A tryptophan sits in a loop at one end of the binding site on the phage gp6-like head-tail connector protein from Chengkuizengella. The site also spans helices and strands, and the binder facing it is an 89-residue miniprotein.

Target sequence, possibly a single domain of the protein: MIPNSDVSQDEELSILLTTASEIIEKRCGRKFEIQEYIEKHSGTDWDHLFTKNYPITNVDYVKMTEEEVNDYEIMPEEGILFRDSCWERGQRNIEIKYTAGYEDNIPKSLEQACLFLAKVIYTEEWGKASERIGNQYSVTFIQGESNDLPPVVLALIGPYIGRAVR

Starting binder: RRLFERYLERMEEEGLSLEDFIRELDEAIPEMIEAIEAGEIPNPPFFPGKDPSEATPEDWERNDAFYASERAEQVRLLRAALREIRALQ

Folding the sequences together gives this model.
């Protein structure tokens, strides 16, 4: 339980959550918080265009060779703009302004992973040798067999590791 | 609304008890396994070292096999975590 009304406690929680969020985002190679992006992409004469961030909630514009285009379909969950006539080949010839990320629809497992990691950092259990904690937590459960994130965190974030990391 | 503010509110409400959070994971992990097995997690095309527009049918088969292996491994890890969580309770 966190003591209430202590400003320094709120700052400690803020630091823990920022740290946990940054660790998970780095491991997944993507940001999850909804925000606006402007990206430039090179067309490949293919009907798929991948955005760096997803899920897409809105596309403000797409310019292909300096000309605005509207004849595409959005696959929000995959971060794909599908164009039946394809995306013209070029170098950085496609500019997209869009909004992507999560708000109230954040996958439960990502939220749980961030909160769990923050709690583990707070209790200083991450990286410790095996020991019994409170109602018998296992260090294997928290530490795992490698110097990567705790096994539960890895399991919870795995489906959301972005294509940039792969 | 920012994810950080949402997380902070939950942290303040739930406190820092790992015991309570372990119980929440007992509920959450089966839901994630179900979502993965139902195919609810997107499989973005992955063609290392190749222009996706030149992908052959064999490249698509390799992409499908890659994700089948990844999803099976994710479920295995989630099931292992679930066993640990239940052993602790």
């Amino acid at each position: 339980m966190i003591p209430n009304s202590d400003v320094s406690q709120d700052e400690e929680l803020s630091i823990l959550l920022t740290t946990a969020s940054e660790i998970i985002e780095k491991r997944c190679g993507r940001k999850f918080e909804i925000q606006e992006y402007i990206e430039k992409h090179s067309g490949t004469d293919w009907d798929h265009l991948f955005t760096k961030n997803y899920p897409i909630t809105n596309v403000d514009y797409v310019k292909m060779t300096e000309e605005e285009v509207n004849d595409y379909e959005i696959m929000p969950e995959e971060g794909i703009l599908f164009r039946d006539s394809c995306w013209e080949r070029g170098q950085r010839n496609i500019e997209i302004k869009y909004t992507a990320g999560y708000e109230d629809n954040i996958p439960k497992s990502l939220e749980q992973a961030c909160l769990f990691l923050a709690k583990v950092i707070y209790t200083e259990e991450w990286g410790k040798a095996s020991e019994r904690i409170g109602n018998q937590y296992s260090v294997t459960f928290i530490q795992g067999e490698s110097n990567d994130l705790p096994p539960v965190v890895l399991a919870l974030i795995g489906p959301y590791i972005g294509r940039a990391v792969r | 609304r920012r994810l950080f503010e949402r997380y902070l509110e939950r942290m303040e409400e739930e406190g820092l008890s790992l015991e309570d959070f372990i119980r929440e994971l007992d509920e959450a992990i089966p839901e994630m396994i179900e979502a993965i097995e139902a195919g609810e997690i997107p499989n973005p095309p992955f063609f290392p070292g190749k222009d996706p527009s030149e992908a052959t049918p064999e490249d698509w088969e390799r992409n499908d096999a890659f994700y089948a292996s990844e999803r099976a491994e994710q479920v295995r890890l989630l099931r292992a975590a679930l066993r640990e969580i239940r052993a602790l309770q």

All structures and binding effects described here are computed predictions, not measurements. Each mutant is made from the current lead, meaning the best design so far, and compared with it. Mutations are always in the binder.

How would F4G+P42K change the interaction with the target?

Prediction: It would weaken it. In the starting binder, Phe4 lies against the target's Ser14, Leu17 and Thr18, and loop residue Pro42 against its Glu77 and Glu78. The mutant cannot be placed reliably, and neither mutation can be singled out as the cause.

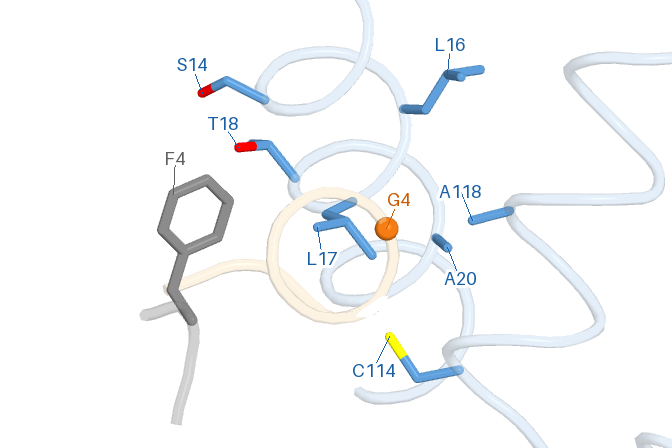
F4G overlaid on the earlier pose near target Ser14, Leu17 and Thr18, with the old side chain gray, the new one orange and target residues blue. Each close-up shows one of several predicted models, with close polar atoms joined by dashes; the description keeps to bonds found in a majority of the models.

Does N43H damage the interface?

Prediction: No, it likely benefits binding. Binder Asn43, in a loop, has no consistent contact, and histidine only grazes the target's Glu78. Binder Phe46 gains target Arg163, while Phe4 and Arg10 lose some packing. These small changes do not clearly explain the gain. The mutant becomes the current lead.

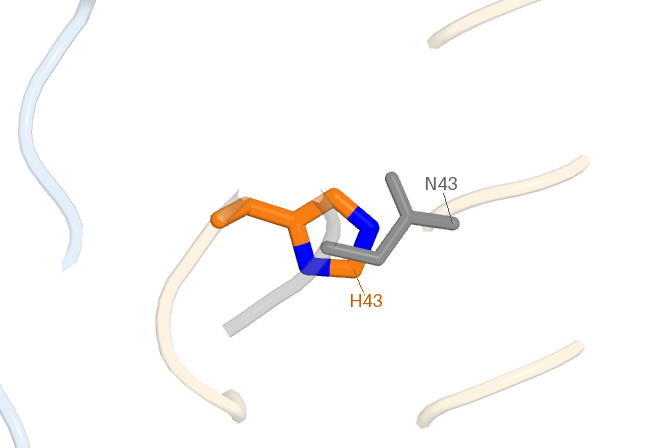
N43H, with no target residue near enough to draw.

Does L18E compromise recognition of the target?

Prediction: Yes, severely. Leu18, in the binder's second helix, rests on target Phe116 and Lys119, and the glutamate mutant has no dependable pose. A carboxylate is probably costly beside an aromatic ring, even with a lysine nearby.

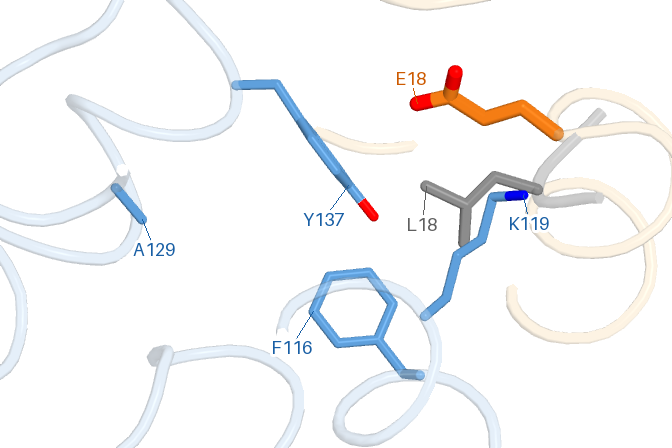
L18E with target Phe116, Lys119, Ala129 and Tyr137.

Does L16I strengthen, weaken or preserve binding?

Prediction: Weakens, by this estimate. Binder Leu16 reaches from a loop to target Leu13 and Tyr122, but isoleucine holds no lasting contact. The binder shifts, gaining loop contacts with target Phe50 and Ile80 while its Leu3 leaves target Phe32, Glu33 and Ile106. Branching nearer the backbone may suit this loop poorly.

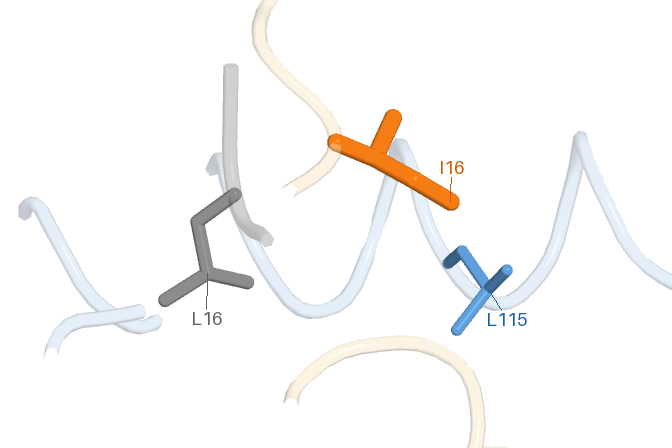
L16I near target Leu115, with the old binder overlaid on the new pose.

Does P42K strengthen binding to the target?

Prediction: Yes, it strengthens binding. In the current lead, Pro42 touches only target Glu77, whereas lysine lies against both Glu77 and Glu78. A polar side chain plausibly suits this acidic pair, though no salt bridge appears. Binder Phe4 and Arg10 also recover their lost packing. The current lead now carries P42K+N43H.

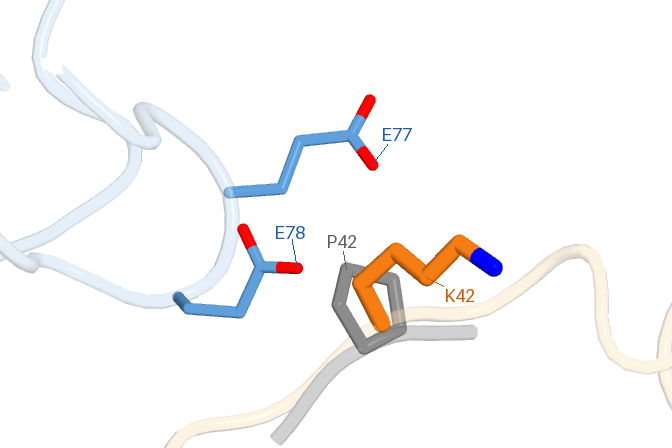
P42K with target Glu77 and Glu78.

How would R6F+P45L change the interaction?

Prediction: It would weaken it greatly. Arg6, in the binder's first helix, lies on target Ile106 and forms a salt bridge with Glu111, while loop residue Pro45 rests on target Phe50. No credible pose emerges for the mutant. It gives up both a charge pair and a rigid proline, and either loss could matter.

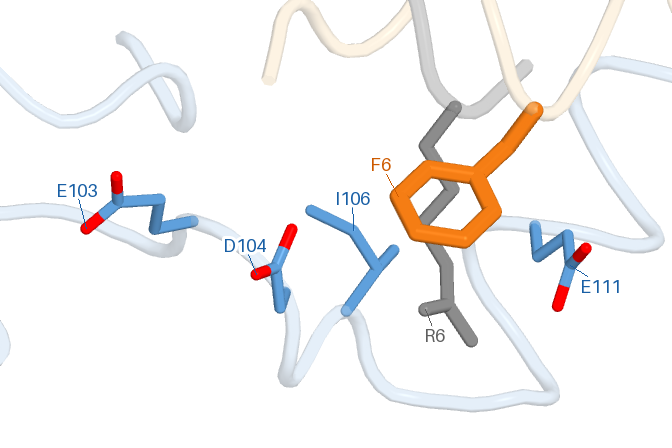
R6F with target Glu103, Asp104, Ile106 and Glu111.

Does F4G+A28N damage the interface?

Prediction: No, it likely benefits binding. Gly4 only brushes target Leu17 and Ser21, where Phe4 covered Ser14, Leu17 and Thr18. In the second helix, Asn28 keeps alanine's contact with target Lys108 and adds packing and a hydrogen bond with Gln112. Binder Leu16 loses target Leu13, and Leu18 leaves Phe116 and Lys119. The pairing of two amides may offset these losses, but neither mutation is isolated. Both join P42K+N43H in the current lead.

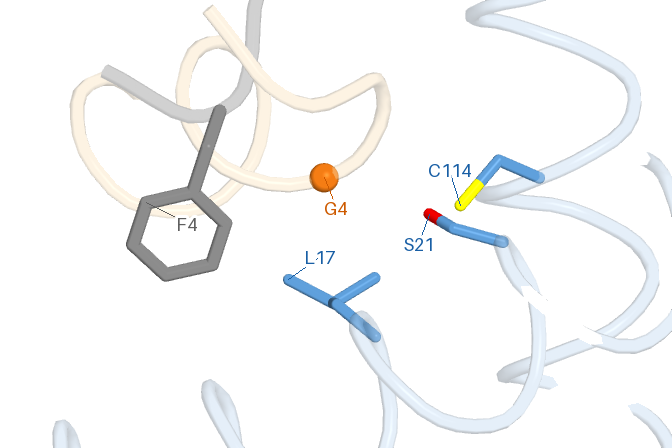
F4G with target Leu17, Ser21 and Cys114, the old binder overlaid on the new pose.

Does P44A compromise recognition?

Prediction: No, recognition is about the same. Binder Pro44 touches target Tyr54, and alanine meets Phe50 instead as the binder shifts and sheds several contacts elsewhere. Trading one aromatic partner for another may explain the tolerance. The current lead keeps Pro44.

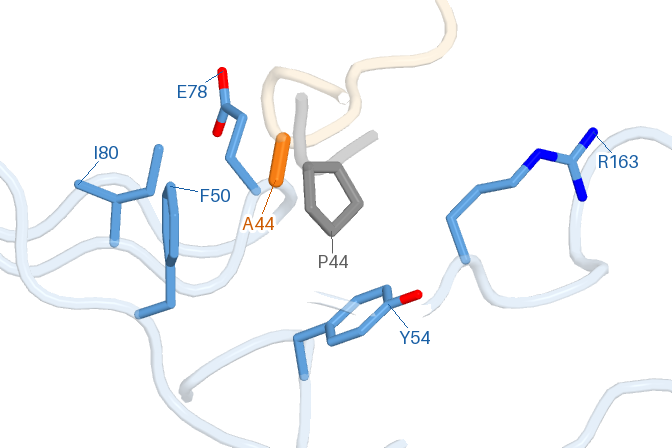
P44A with target Phe50, Tyr54, Glu78, Ile80 and Arg163.

Does E24I strengthen, weaken or preserve binding?

Prediction: Weakens, by a wide margin. Glu24, in the binder's second helix, has a backbone hydrogen bond with target Gln112, whereas isoleucine merely leans on that residue. The pose moves, separating binder Asn28 from target Lys108 and breaking binder Glu70's salt bridge with target Arg163. Since isoleucine has the same backbone groups, the lost hydrogen bond probably reflects repositioning.

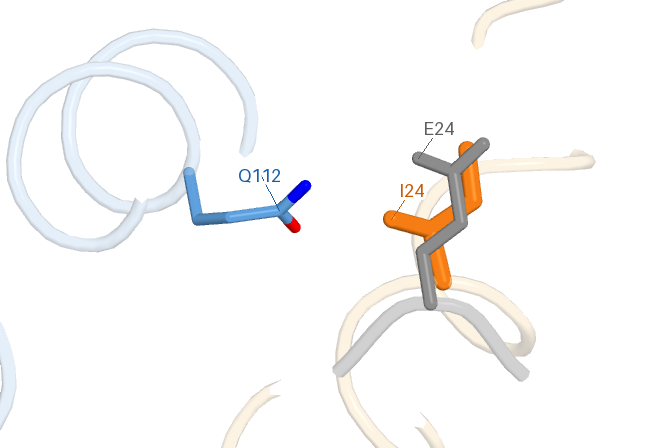
E24I with target Gln112.

Does P45I+A65S strengthen binding?

Prediction: No, binding gets weaker. Binder Pro45 sits on target Phe50, but isoleucine only skims Arg163. Position 65, in the third helix, has no regular contact as alanine or serine. The binder moves, bringing its Trp60 onto Phe50 and losing packing on target Lys119, Pro159 and Tyr160. Losing the proline is a plausible cause, though A65S may contribute.

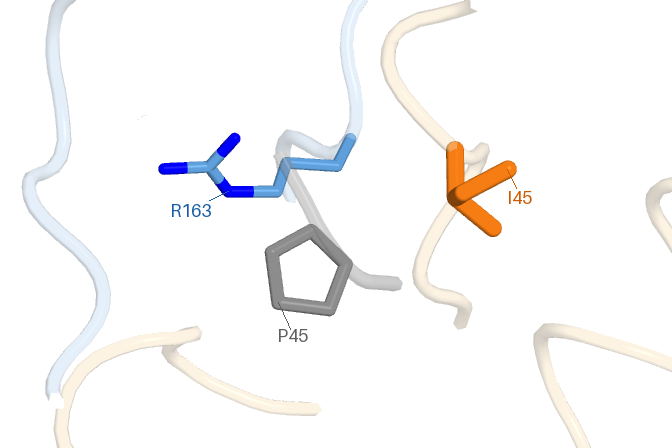
P45I near target Arg163, with the old binder overlaid on the new pose.

How would N28I+S53N change the interaction?

Prediction: It would weaken it. Binder Ile28 still touches target Gln112 but loses asparagine's hydrogen bond to it and the contact with Lys108. Binder Ser53 rests on target Trp46, whereas Asn53 hovers loosely near Thr44, Phe50 and their neighbors. In the altered pose, binder Pro52 also leaves Trp46, although Glu24 gains a hydrogen bond to Gln112. Either mutation could be responsible.

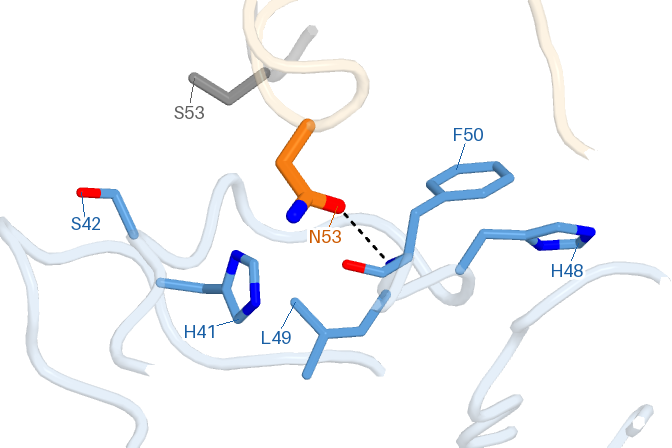
S53N with target His41, Ser42, His48, Leu49 and Phe50, the old binder overlaid on the new pose.

Does P45L damage the interface?

Prediction: Yes, binding likely suffers heavily. Like isoleucine, leucine gives up target Phe50 and makes only glancing contact with Arg163. As the binder shifts, its Phe21 loses target Phe116 and Lys119, and its Ile36 loses Pro159. This single mutation suggests that hydrophobicity is not enough here: proline's ring probably shapes the loop to meet Phe50.

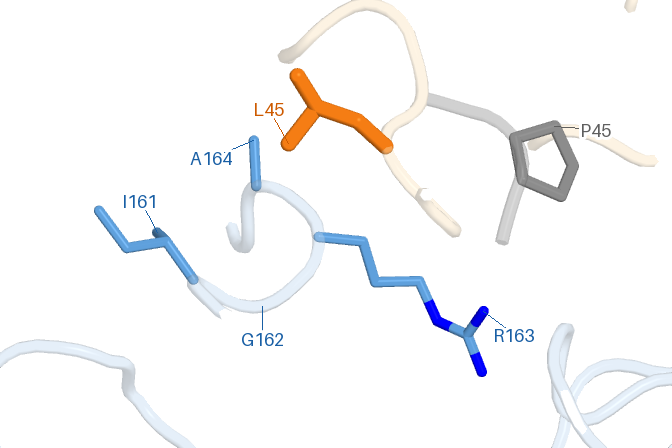
P45L with target Ile161, Gly162, Arg163 and Ala164, the old binder overlaid on the new pose.

Does L25N compromise recognition?

Prediction: Yes, recognition is badly compromised. Leu25, in the binder's second helix, fits against target Gln112 and Leu156. Asparagine leaves Leu156, hydrogen-bonds to target Gln112 and the Phe116 backbone, and contacts Leu115, Phe116 and Lys119. The displaced helix loses packing at binder Phe21, Asn28 and Met32. New hydrogen bonds apparently cannot replace a well-seated hydrophobic side chain.

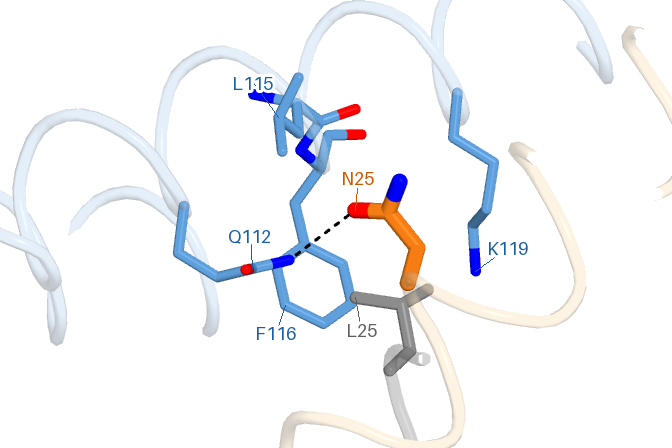
L25N with target Gln112, Leu115, Phe116 and Lys119, the old binder overlaid on the new pose.

Does F21W+M32S strengthen, weaken or preserve binding?

Prediction: Roughly preserves it, by this estimate. Binder Phe21 covers target Leu115, Phe116 and Lys119, while tryptophan keeps only Leu115. Farther along that helix, Ser32 trades methionine's packing on target Ser109, Leu156 and Pro159 for a hydrogen bond to Ser109. The contacts do not show why so much lost packing is tolerated. The current lead stays unchanged.

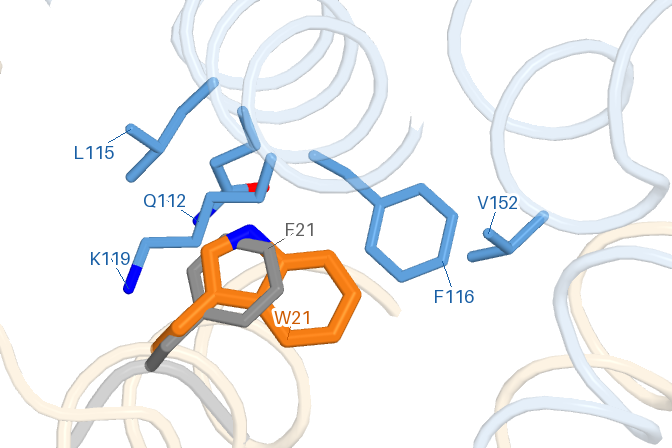
F21W with target Gln112, Leu115, Phe116, Lys119 and Val152.

Does K42P+H43D strengthen binding?

Prediction: No, binding gets much weaker. Binder Lys42 contacts target Glu77 and Glu78, and His43 grazes both. Pro42 keeps only Glu77, Asp43 has no stable partner, and binder Phe46 moves from target Arg163 to Arg166 as the pose changes. Removing a positive charge and adding a negative one beside two glutamates probably causes repulsion, though the two effects cannot be separated.

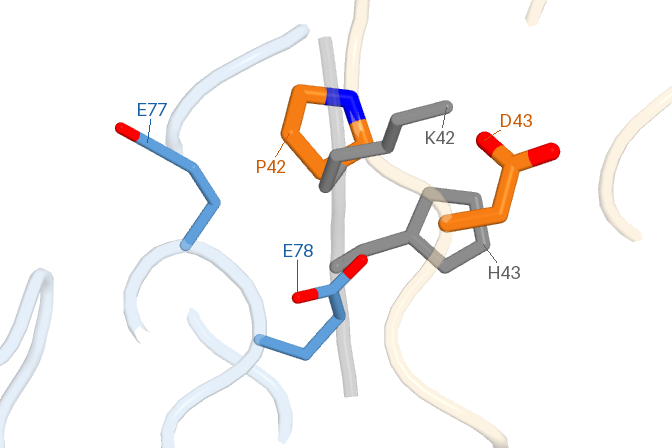
K42P+H43D with target Glu77 and Glu78.

How would K42T change the interaction?

Prediction: It likely wouldn't change it much. Binder Thr42 gives up lysine's contact with target Glu77 but stays against Glu78 and hydrogen-bonds to it. Binder Pro44 and Pro52 gain contacts, while Phe21 and Ile41 lose some. A hydroxyl seems able to stand in for the positive charge. The current lead keeps Lys42.

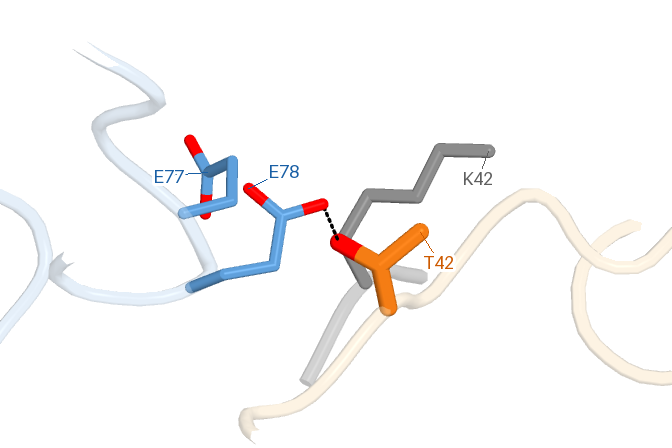
K42T with target Glu77 and Glu78.

The best design overall carries F4G+A28N+P42K+N43H. It is predicted to bind far better than the starting binder, with a confidently modelled interface.

Final binder: RRLGERYLERMEEEGLSLEDFIRELDENIPEMIEAIEAGEIKHPPFFPGKDPSEATPEDWERNDAFYASERAEQVRLLRAALREIRALQ

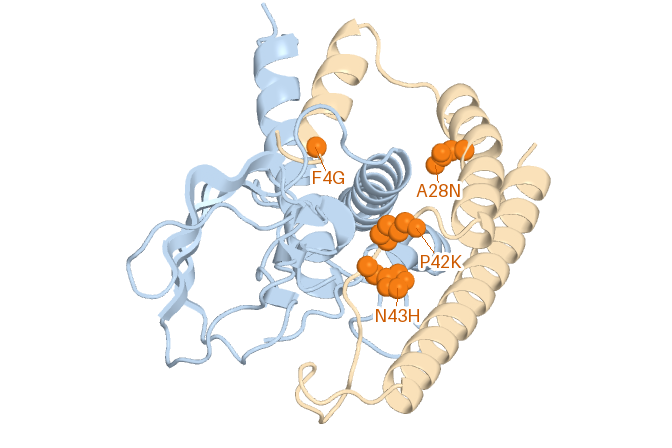
The final complex, with the target pale blue, the binder pale orange and side chains that differ from the start as orange spheres.

Against this target, the predictions favor a second helix with hydrophobic Leu25 against target Gln112 and Leu156, flanked by polar Glu24 and Asn28 at Gln112, although Asn28 is never tested alone. In the binder's loop, they favor Pro45 on target Phe50, a hydrogen-bond donor such as lysine or threonine at position 42 facing target Glu78, and histidine at 43. Positions 21, 32 and 44 appear more forgiving, and position 4 can do without its ring, at least alongside Asn28.

Other modelled contacts have support only from paired mutations or from the structure itself. Binder Pro52 and Ser53 meet target Trp46, and binder Arg1, Arg2, Arg6 and Glu70 form salt bridges with target Asp104, Glu33, Glu111 and Arg163, respectively.

The predictions disfavor glutamate at binder position 18, isoleucine at 16 or 24, asparagine at 25, larger aliphatic replacements for Pro45, and a loop made more acidic beside the target's Glu77 and Glu78.